# An antibody Fv against an Oscillospiraceae DNA-binding protein

The starting design was an antibody Fv set against a DNA-binding protein from Oscillospiraceae, or possibly one domain of it. Heavy CDR2 lay across a largely hydrophobic surface, while both CDR3 loops met a positively charged helix. All structures and outcomes here come from prediction, and none was measured in a laboratory.

Target: MNSELVRKLREQYPNHIPLDVAAPLLGVSQRQLSKLIAAGREPFSLIGANIGIQQRYVRVYTERLIAYLNGELF

Starting design: VH: EVQLQQPGPVLVKPGPSVKISCKASGFTFTGDTMHWVKQSHGKSLEWIGLVLPRFGPAYYNQQFKGKATLTVDTSSSTAYMDLNSLTSEDSAVYYCTRDDNKKDILDVWGTGTTVTVSS VL: QIVLTQSPALMAASPGEKVTITCSVSSSIESEALHWYQQKSETSPKPWIYGGSKLASGVPVRFSGSGSGTSYSLTISSMEAEDAATYYCQQDLQLPETFGGGTKLEIK

Predicted structure:
């Protein structure tokens, strides 16, 4: 992943990234990303968590997303 | 213009495996999610699973876990489904289909591959 | 998993008749996750209605989709011969994604 992009993501989103920013990086829609995280299966269960009922409130963790996109999380 | 090409009908014996290709053209393969669907004798549609071409993880319907393996080859813009341990219950039409990033609908379907497992 | 039950399984309609096909969902879903596909004999399914009510490209305006929660419908305001096909509802809210059993619509 581009080192300039990594720096900007860490600077702007030190803890978690909004779905509208994360989803394009993963090649999915926001609704698809929400669904995959909520499914509770690796790899996306390591990147984010469902913090609400029925997949409406999911969280994507910045460092885990970066590690995943760099091939380092698995 | 946008197309998913699958092989024509295959006749196979029980026991071994078959690998079905799904070659994409007319769109950016890594930008969308690829799904696989089974249709038994022109009836019910069963979702097999999906694969994300860019990073390669697959998610499976529990009913097909261990039966189907979904992979991608981004250099050739081709998705694959491998069906193992074939029985007559695997005889069906198998579709690959694209789930785009905008409408979240299965908008482009492959032509289907009829698999017939002979007894 | 979320079960979709379509009704009726088979029906026929004369040209000009209003047709309504239903899809019952085993637990409440958001309408954005409910879609309809048309399949004609020996062809692949085609997207028809998405997000509960939005027409896919090329779908005639005589088709409409409605519903919320656990009950969704596809309606044809005035049946035409080319509408004879099998229609499937689908949910993509949760994995595994699931389809209804289909409604085969014939022309009288």
């Amino acid at each position: 992943m581009n080192s300039e992009l990594v720096r900007k993501l860490r600077e702007q989103y030190p803890n978690h990234i909004p779905l509208d920013v994360a989803a394009p990086l993963l090649g999915v829609s926001q609704r698809q990303l929400s669904k995959l995280i909520a499914a509770g299966r690796e790899p996306f269960s390591l990147i984010g968590a469902n913090i609400g009922i029925q997949q409406r409130y999911v969280r994507v963790y910045t460092e885990r997303l970066i590690a995943y996109l760099n091939g380092e999380l698995f | 213009e946008v197309q998913l090409q699958q092989p024509g009908p295959v006749l196979v014996k029980p026991g071994p495996s078959v690998k079905i290709s799904c070659k994409a053209s007319g769109f950016t393969f890594t930008g969308d999610t690829m799904h696989w669907v089974k249709q038994s004798h022109g009836k019910s549609l069963e979702w097999i699973g999906l694969v994300l071409p860019r990073f390669g993880p697959a998610y499976y319907n529990q009913q097909f876990k261990g039966k189907a393996t979904l992979t991608v080859d981004t250099s050739s813009s081709t998705a694959y489904m491998d069906l193992n341990s074939l029985t007559s219950e695997d005889s069906a039409v198998y579709y690959c289909t694209r789930d785009d990033n905008k409408k979240d609908i299965l908008d482009v379907w492959g032509t289907g591959t009829t698999v017939t497992v002979s007894s | 998993q979320i079960v979709l039950t379509q009704s009726p399984a088979l029906m026929a309609a004369s040209p000009g008749e209003k047709v309504t096909i239903t899809c019952s969902v085993s637990s409440s879903i958001e309408s954005e996750a409910l879609h309809w596909y048309q399949q004609k004999s020996e062809t692949s399914p085609k997207p028809w209605i998405y997000g509960g009510s939005k027409l896919a490209s090329g779908v005639p305006v005589r088709f409409s989709g409605s519903g919320s929660g656990t009950s969704y419908s596809l309606t044809i305001s005035s049946m035409e011969a080319e509408d004879a096909a099998t229609y499937y509802c689908q949910q993509d809210l949760q994995l595994p994604e699931t389809f209804g059993g289909g409604t085969k619509l014939e022309i009288k």

Numbering runs sequentially along each chain. Binder residues are marked heavy or light; unmarked residues belong to the target.

Heavy L52, F55, P57 and Y59 together covered L26, V28, L36, R41, P43, Y68 and L69. Heavy D104 and light D92 formed salt bridges with R31, and light E97 formed one with K35.

## The basic helix and the loop before it

The first mutant, heavy N101Y, was inferior to the starting design by the score. The asparagine had rested against V28, and with tyrosine the complex could not be placed reliably. The ring may have been too bulky beside this target loop.

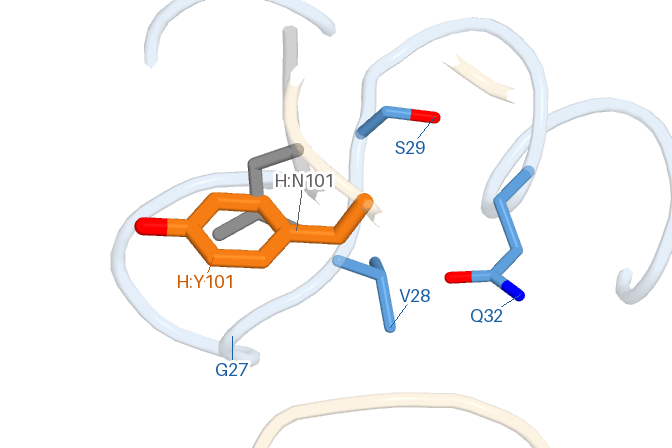
Heavy N101Y near G27, V28, S29 and Q32, with the old side chain gray, the new one orange and target residues blue. In every panel, a dashed line is a polar contact in that particular model; a bond that most other predictions lack is treated as absent in the text.

With heavy T33A, predicted affinity fell. The CDR1 threonine had only grazed G27 and V28, yet the alanine mutant had no dependable binding pose. Such light contact does not explain the loss.

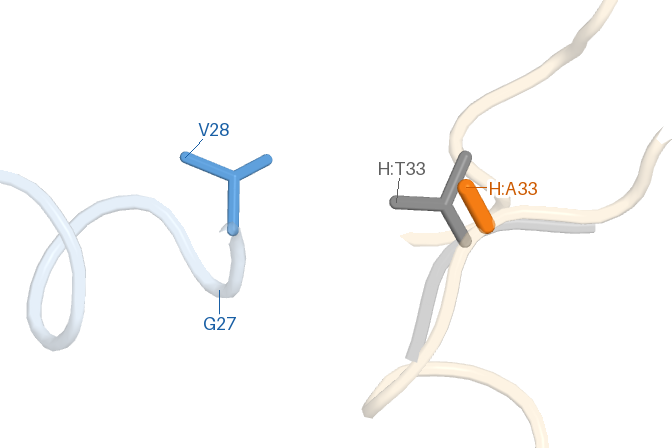
Heavy T33A beside G27 and V28.

Light D92P was computed to be strongly unfavorable. The aspartate had paired with R31 and made a backbone hydrogen bond to K35; with proline, the pose became uncertain. Proline removes the charge and constrains the backbone, and either could have disrupted light CDR3.

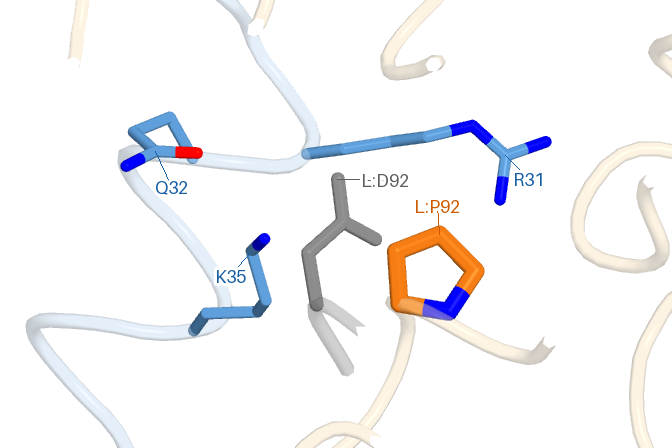
Light D92P with R31, Q32 and K35.

Heavy D104E was expected to reduce affinity sharply. The aspartate had hydrogen-bonded to S29 while lying against R31 in a salt bridge. Glutamate kept the charge but gave no reliable pose, suggesting that an extra methylene put the carboxylate out of register.

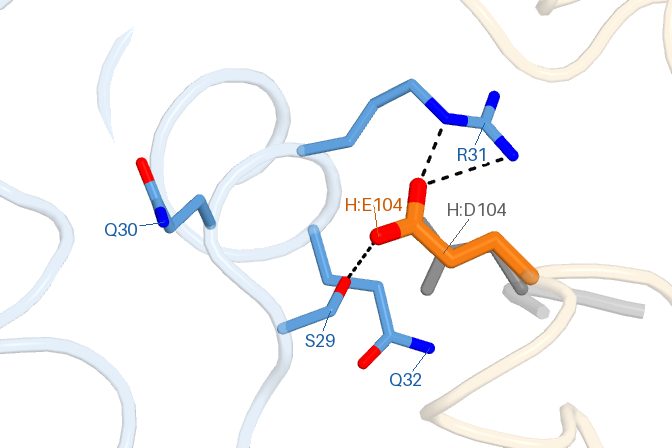
Heavy D104E with S29, Q30, R31 and Q32.

Predicted affinity rose with heavy D99N, which became the best design so far. The aspartate's hydrogen bond to Q32 gave way to a faint contact. Elsewhere, heavy L52 traded L36 for F44, and heavy Y59 gained a hydrogen bond to the R41 backbone. Removing a charge that had no salt-bridge partner may have let the interface settle differently.

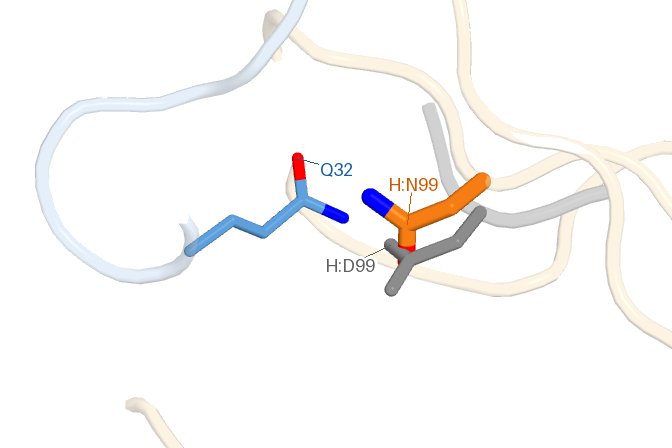
Heavy D99N beside Q32.

## Heavy CDR2 and the charged pairs

Heavy P57G was inferior by the score to the D99N design. Proline had sat against P43, whereas glycine made no lasting contact. Heavy T33 and L52 picked up contacts, but heavy Y59 lost its hold on P43 and the F44 backbone, and heavy Y60 its backbone bond to R41. The rigid proline probably helped align this whole stretch.

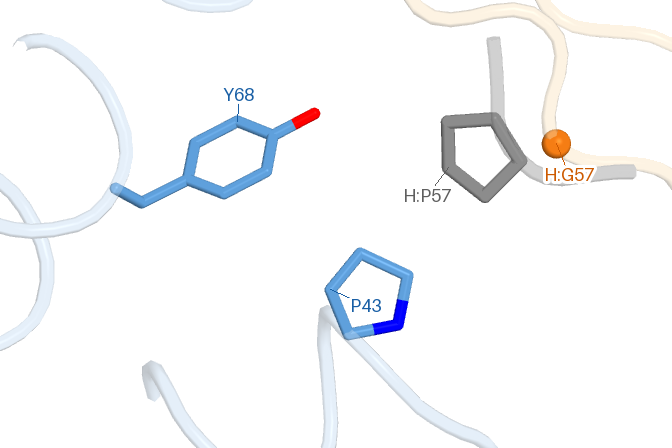
Heavy P57G near P43 and Y68.

The swap heavy L52Y brought a steep fall in predicted affinity. Leucine had leaned on F44, and the tyrosine mutant could not be docked with certainty. The site likely lacked room for a large ring with a polar tip.

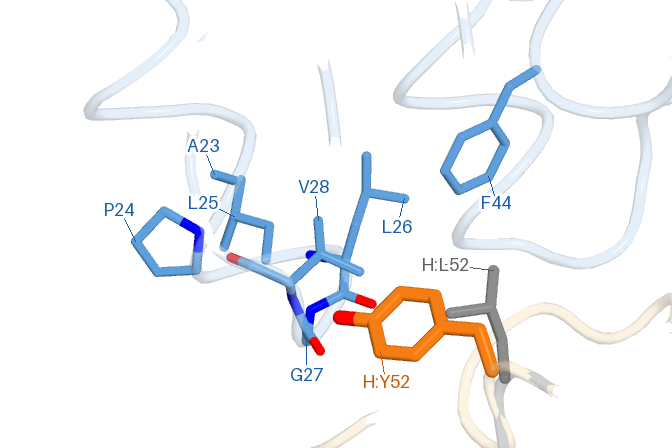
Heavy L52Y laid onto the earlier design's pose, near L26, G27, V28 and F44.

Light E97V was far inferior by the score. Glutamate had formed a salt bridge with K35, and valine left the binding mode unresolved. A short hydrocarbon cannot offset a lysine's charge, which probably accounted for the loss.

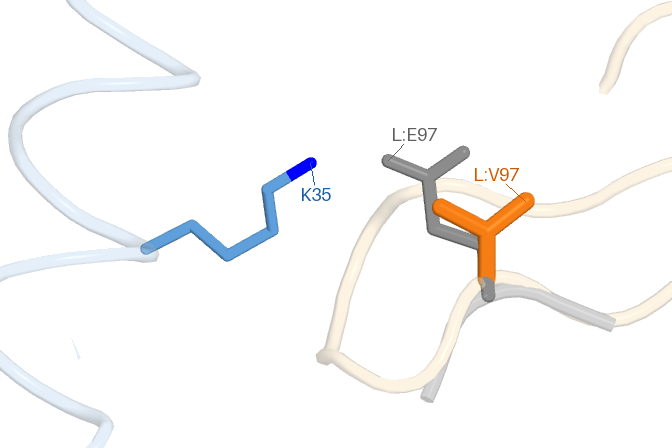
Light E97V laid onto the earlier design's pose, beside K35.

A mutant combining heavy M34I/F55I with light A56M was computed to be unfavorable. Heavy position 34 and light position 56 had no stable target contact before or after. Heavy F55 had touched Y68 and L69, while isoleucine retained only Y68. New hydrogen bonds joined heavy Y59 to the E42 backbone and the light E32 backbone to R31, but no single swap could be blamed for the net result.

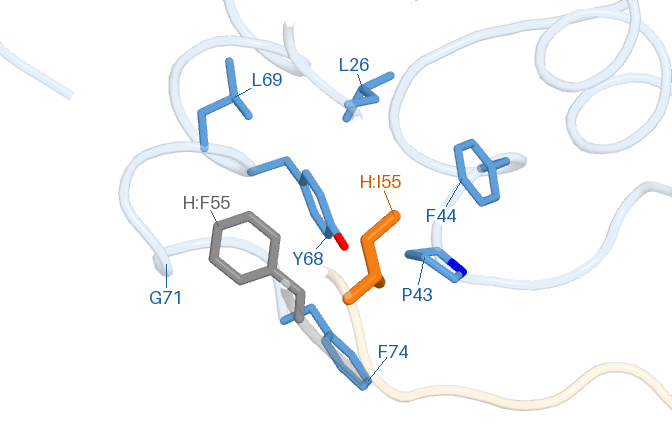
Heavy F55I among L26, F44, Y68 and L69.

For heavy D104T, predicted affinity fell greatly. The aspartate's hydrogen bond to S29, salt bridge with R31 and contact with Q32 gave way to an uncertain pose. Threonine is short but neutral, so, taken with the glutamate result, this site appeared to need both the charge and the length of aspartate.

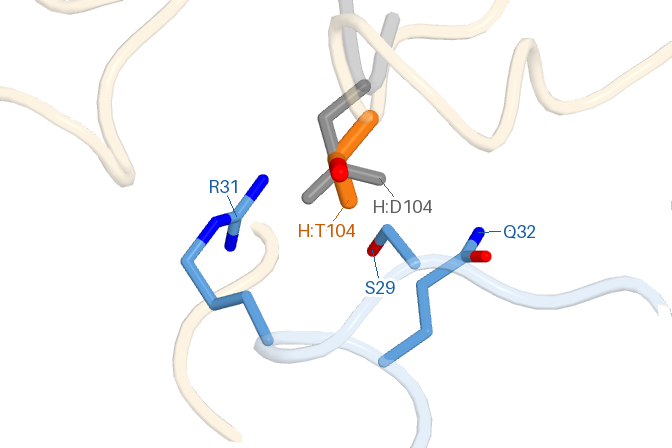
Heavy D104T laid onto the earlier design's pose, with S29, R31 and Q32.

Heavy F55V was expected to enhance affinity and joined D99N in the best design so far. Valine kept Y68 and exchanged L69 for L26. Heavy R54 now reached L26 and G27, and heavy L52 regained L36, though heavy Y59 lost its bond to the R41 backbone. The smaller side chain may have let CDR2 nestle closer. Isoleucine had been tried only alongside other swaps, so the two could not be compared directly.

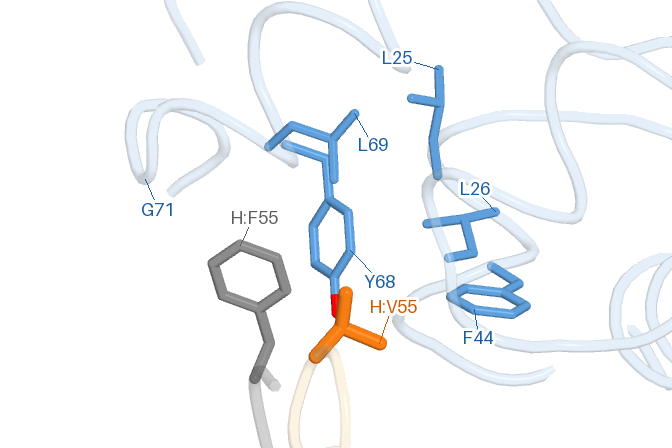
Heavy F55V among L26, F44, Y68 and L69.

## The G27 loop, L36 and the light-chain edge

Heavy N99T/N101S with light L95M proved far inferior by the score to the D99N/F55V design. Threonine lost the faint touch on Q32. Heavy N101 had hydrogen-bonded to the G27 backbone and contacted V28 and S29, but serine kept only V28. Light L95 had spanned K35, L36 and A39, while methionine kept only K35. Heavy R54 also left L26 and G27, and heavy K65 came near the like-charged R41. The damage could not be assigned to one swap.

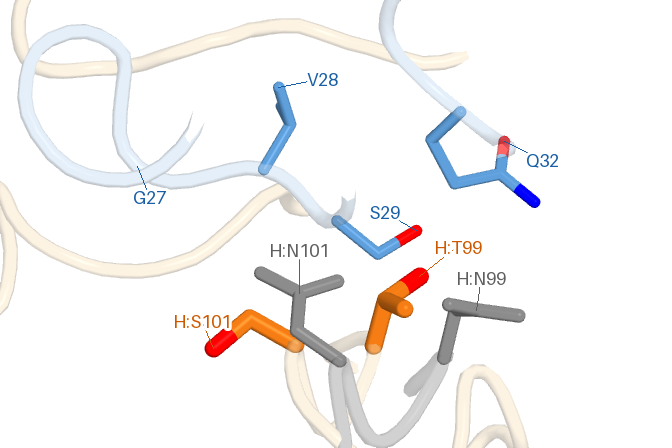
Heavy N99T/N101S near G27, V28, S29 and Q32.

Heavy D32H was computed to be highly unfavorable. Aspartate and histidine alike merely brushed G27, so the visible changes lay elsewhere: heavy R54 lost G27, heavy V55 lost L26, and heavy Y59 lost its bond to the F44 backbone.

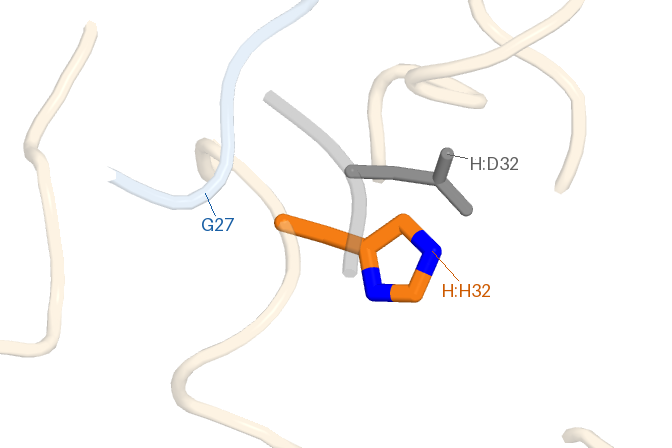
Heavy D32H beside G27.

Predicted affinity also dropped steeply with heavy D32N. The marginal G27 contact persisted, but heavy R54 moved from L26 and G27 to L69, and heavy L52 lost L36. Since even a neutral residue of similar shape displaced heavy R54, the aspartate's charge may have helped position that arginine.

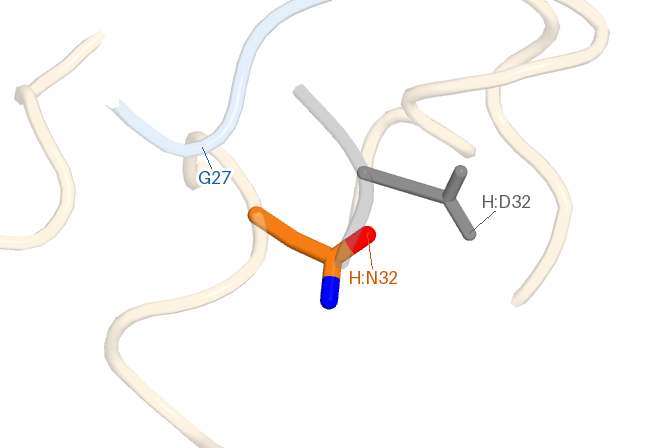
Heavy D32N beside G27.

The mutant heavy L50H was expected to reduce affinity substantially. Leucine had only skimmed L36, and histidine made a hydrogen bond to R41. However, heavy R54 and V55 both left L26, the latter gaining P43, and heavy L52 lost L36. The new bond apparently came at the cost of the surrounding nonpolar fit.

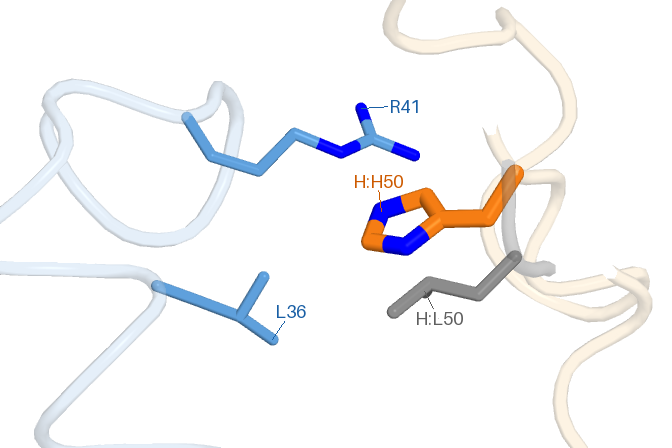
Heavy L50H with L36 and R41.

Heavy L52I with light Q94E/E97D was superior by the score, and all three swaps were kept. Isoleucine held V28 and F44 but released L36. Light E94 still grazed K35, without the glutamine's slight contact with Q55, and light D97 preserved the K35 salt bridge. Extra negative charge near the lysine may have helped, but the contacts offered no clear explanation and no swap was tested alone.

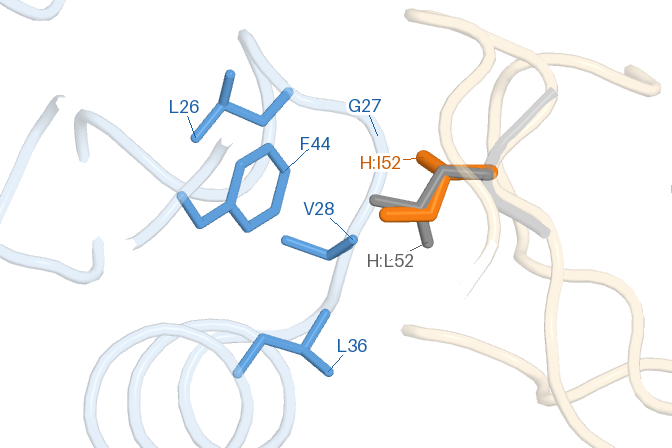
Heavy L52I among L26, V28, L36 and F44.

## The whole interface

That mutant was the best overall, carrying heavy L52I/F55V/D99N and light Q94E/E97D. It was far superior to the start by the score, and its interface was predicted with confidence.

Final design: VH: EVQLQQPGPVLVKPGPSVKISCKASGFTFTGDTMHWVKQSHGKSLEWIGLVIPRVGPAYYNQQFKGKATLTVDTSSSTAYMDLNSLTSEDSAVYYCTRNDNKKDILDVWGTGTTVTVSS VL: QIVLTQSPALMAASPGEKVTITCSVSSSIESEALHWYQQKSETSPKPWIYGGSKLASGVPVRFSGSGSGTSYSLTISSMEAEDAATYYCQQDLELPDTFGGGTKLEIK

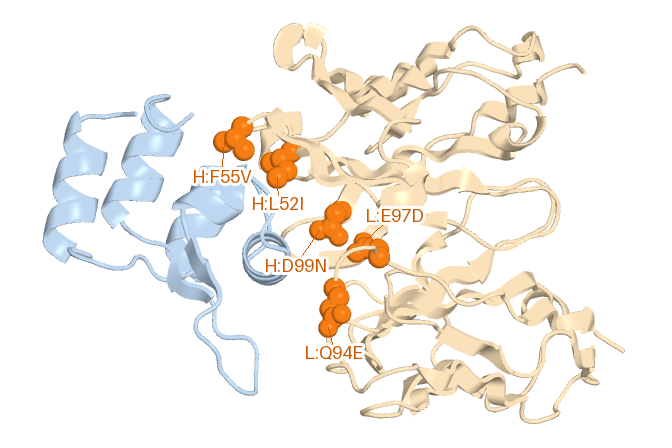
The final complex, with the target pale blue, the binder pale orange and side chains that differ from the start as orange spheres.

On the basic helix, the predictions favored acidic partners: aspartate at heavy 104 for S29 and R31, aspartate at light 92 for R31, and a carboxylate at light 97 for K35. Light L95 added nonpolar contact along K35, L36 and A39.

Over L26, V28, F44 and Y68, they favored compact aliphatic residues, with isoleucine or leucine at heavy 52 and valine at heavy 55. Heavy P57 covered P43, and heavy Y59 lay along R41 to F44. Exposed target backbone took hydrogen bonds from heavy R54 at P24 and L25, heavy N101 at G27, and heavy Y59 at F44. Near Q32, asparagine was preferred to aspartate at heavy 99.

The predictions argued against tyrosine at heavy 52 or 101, histidine at heavy 50, glycine at heavy 57, removing the salt-bridging acids, and lengthening heavy D104. They also favored keeping heavy D32 and T33, whose importance was greater than their modest contacts suggested.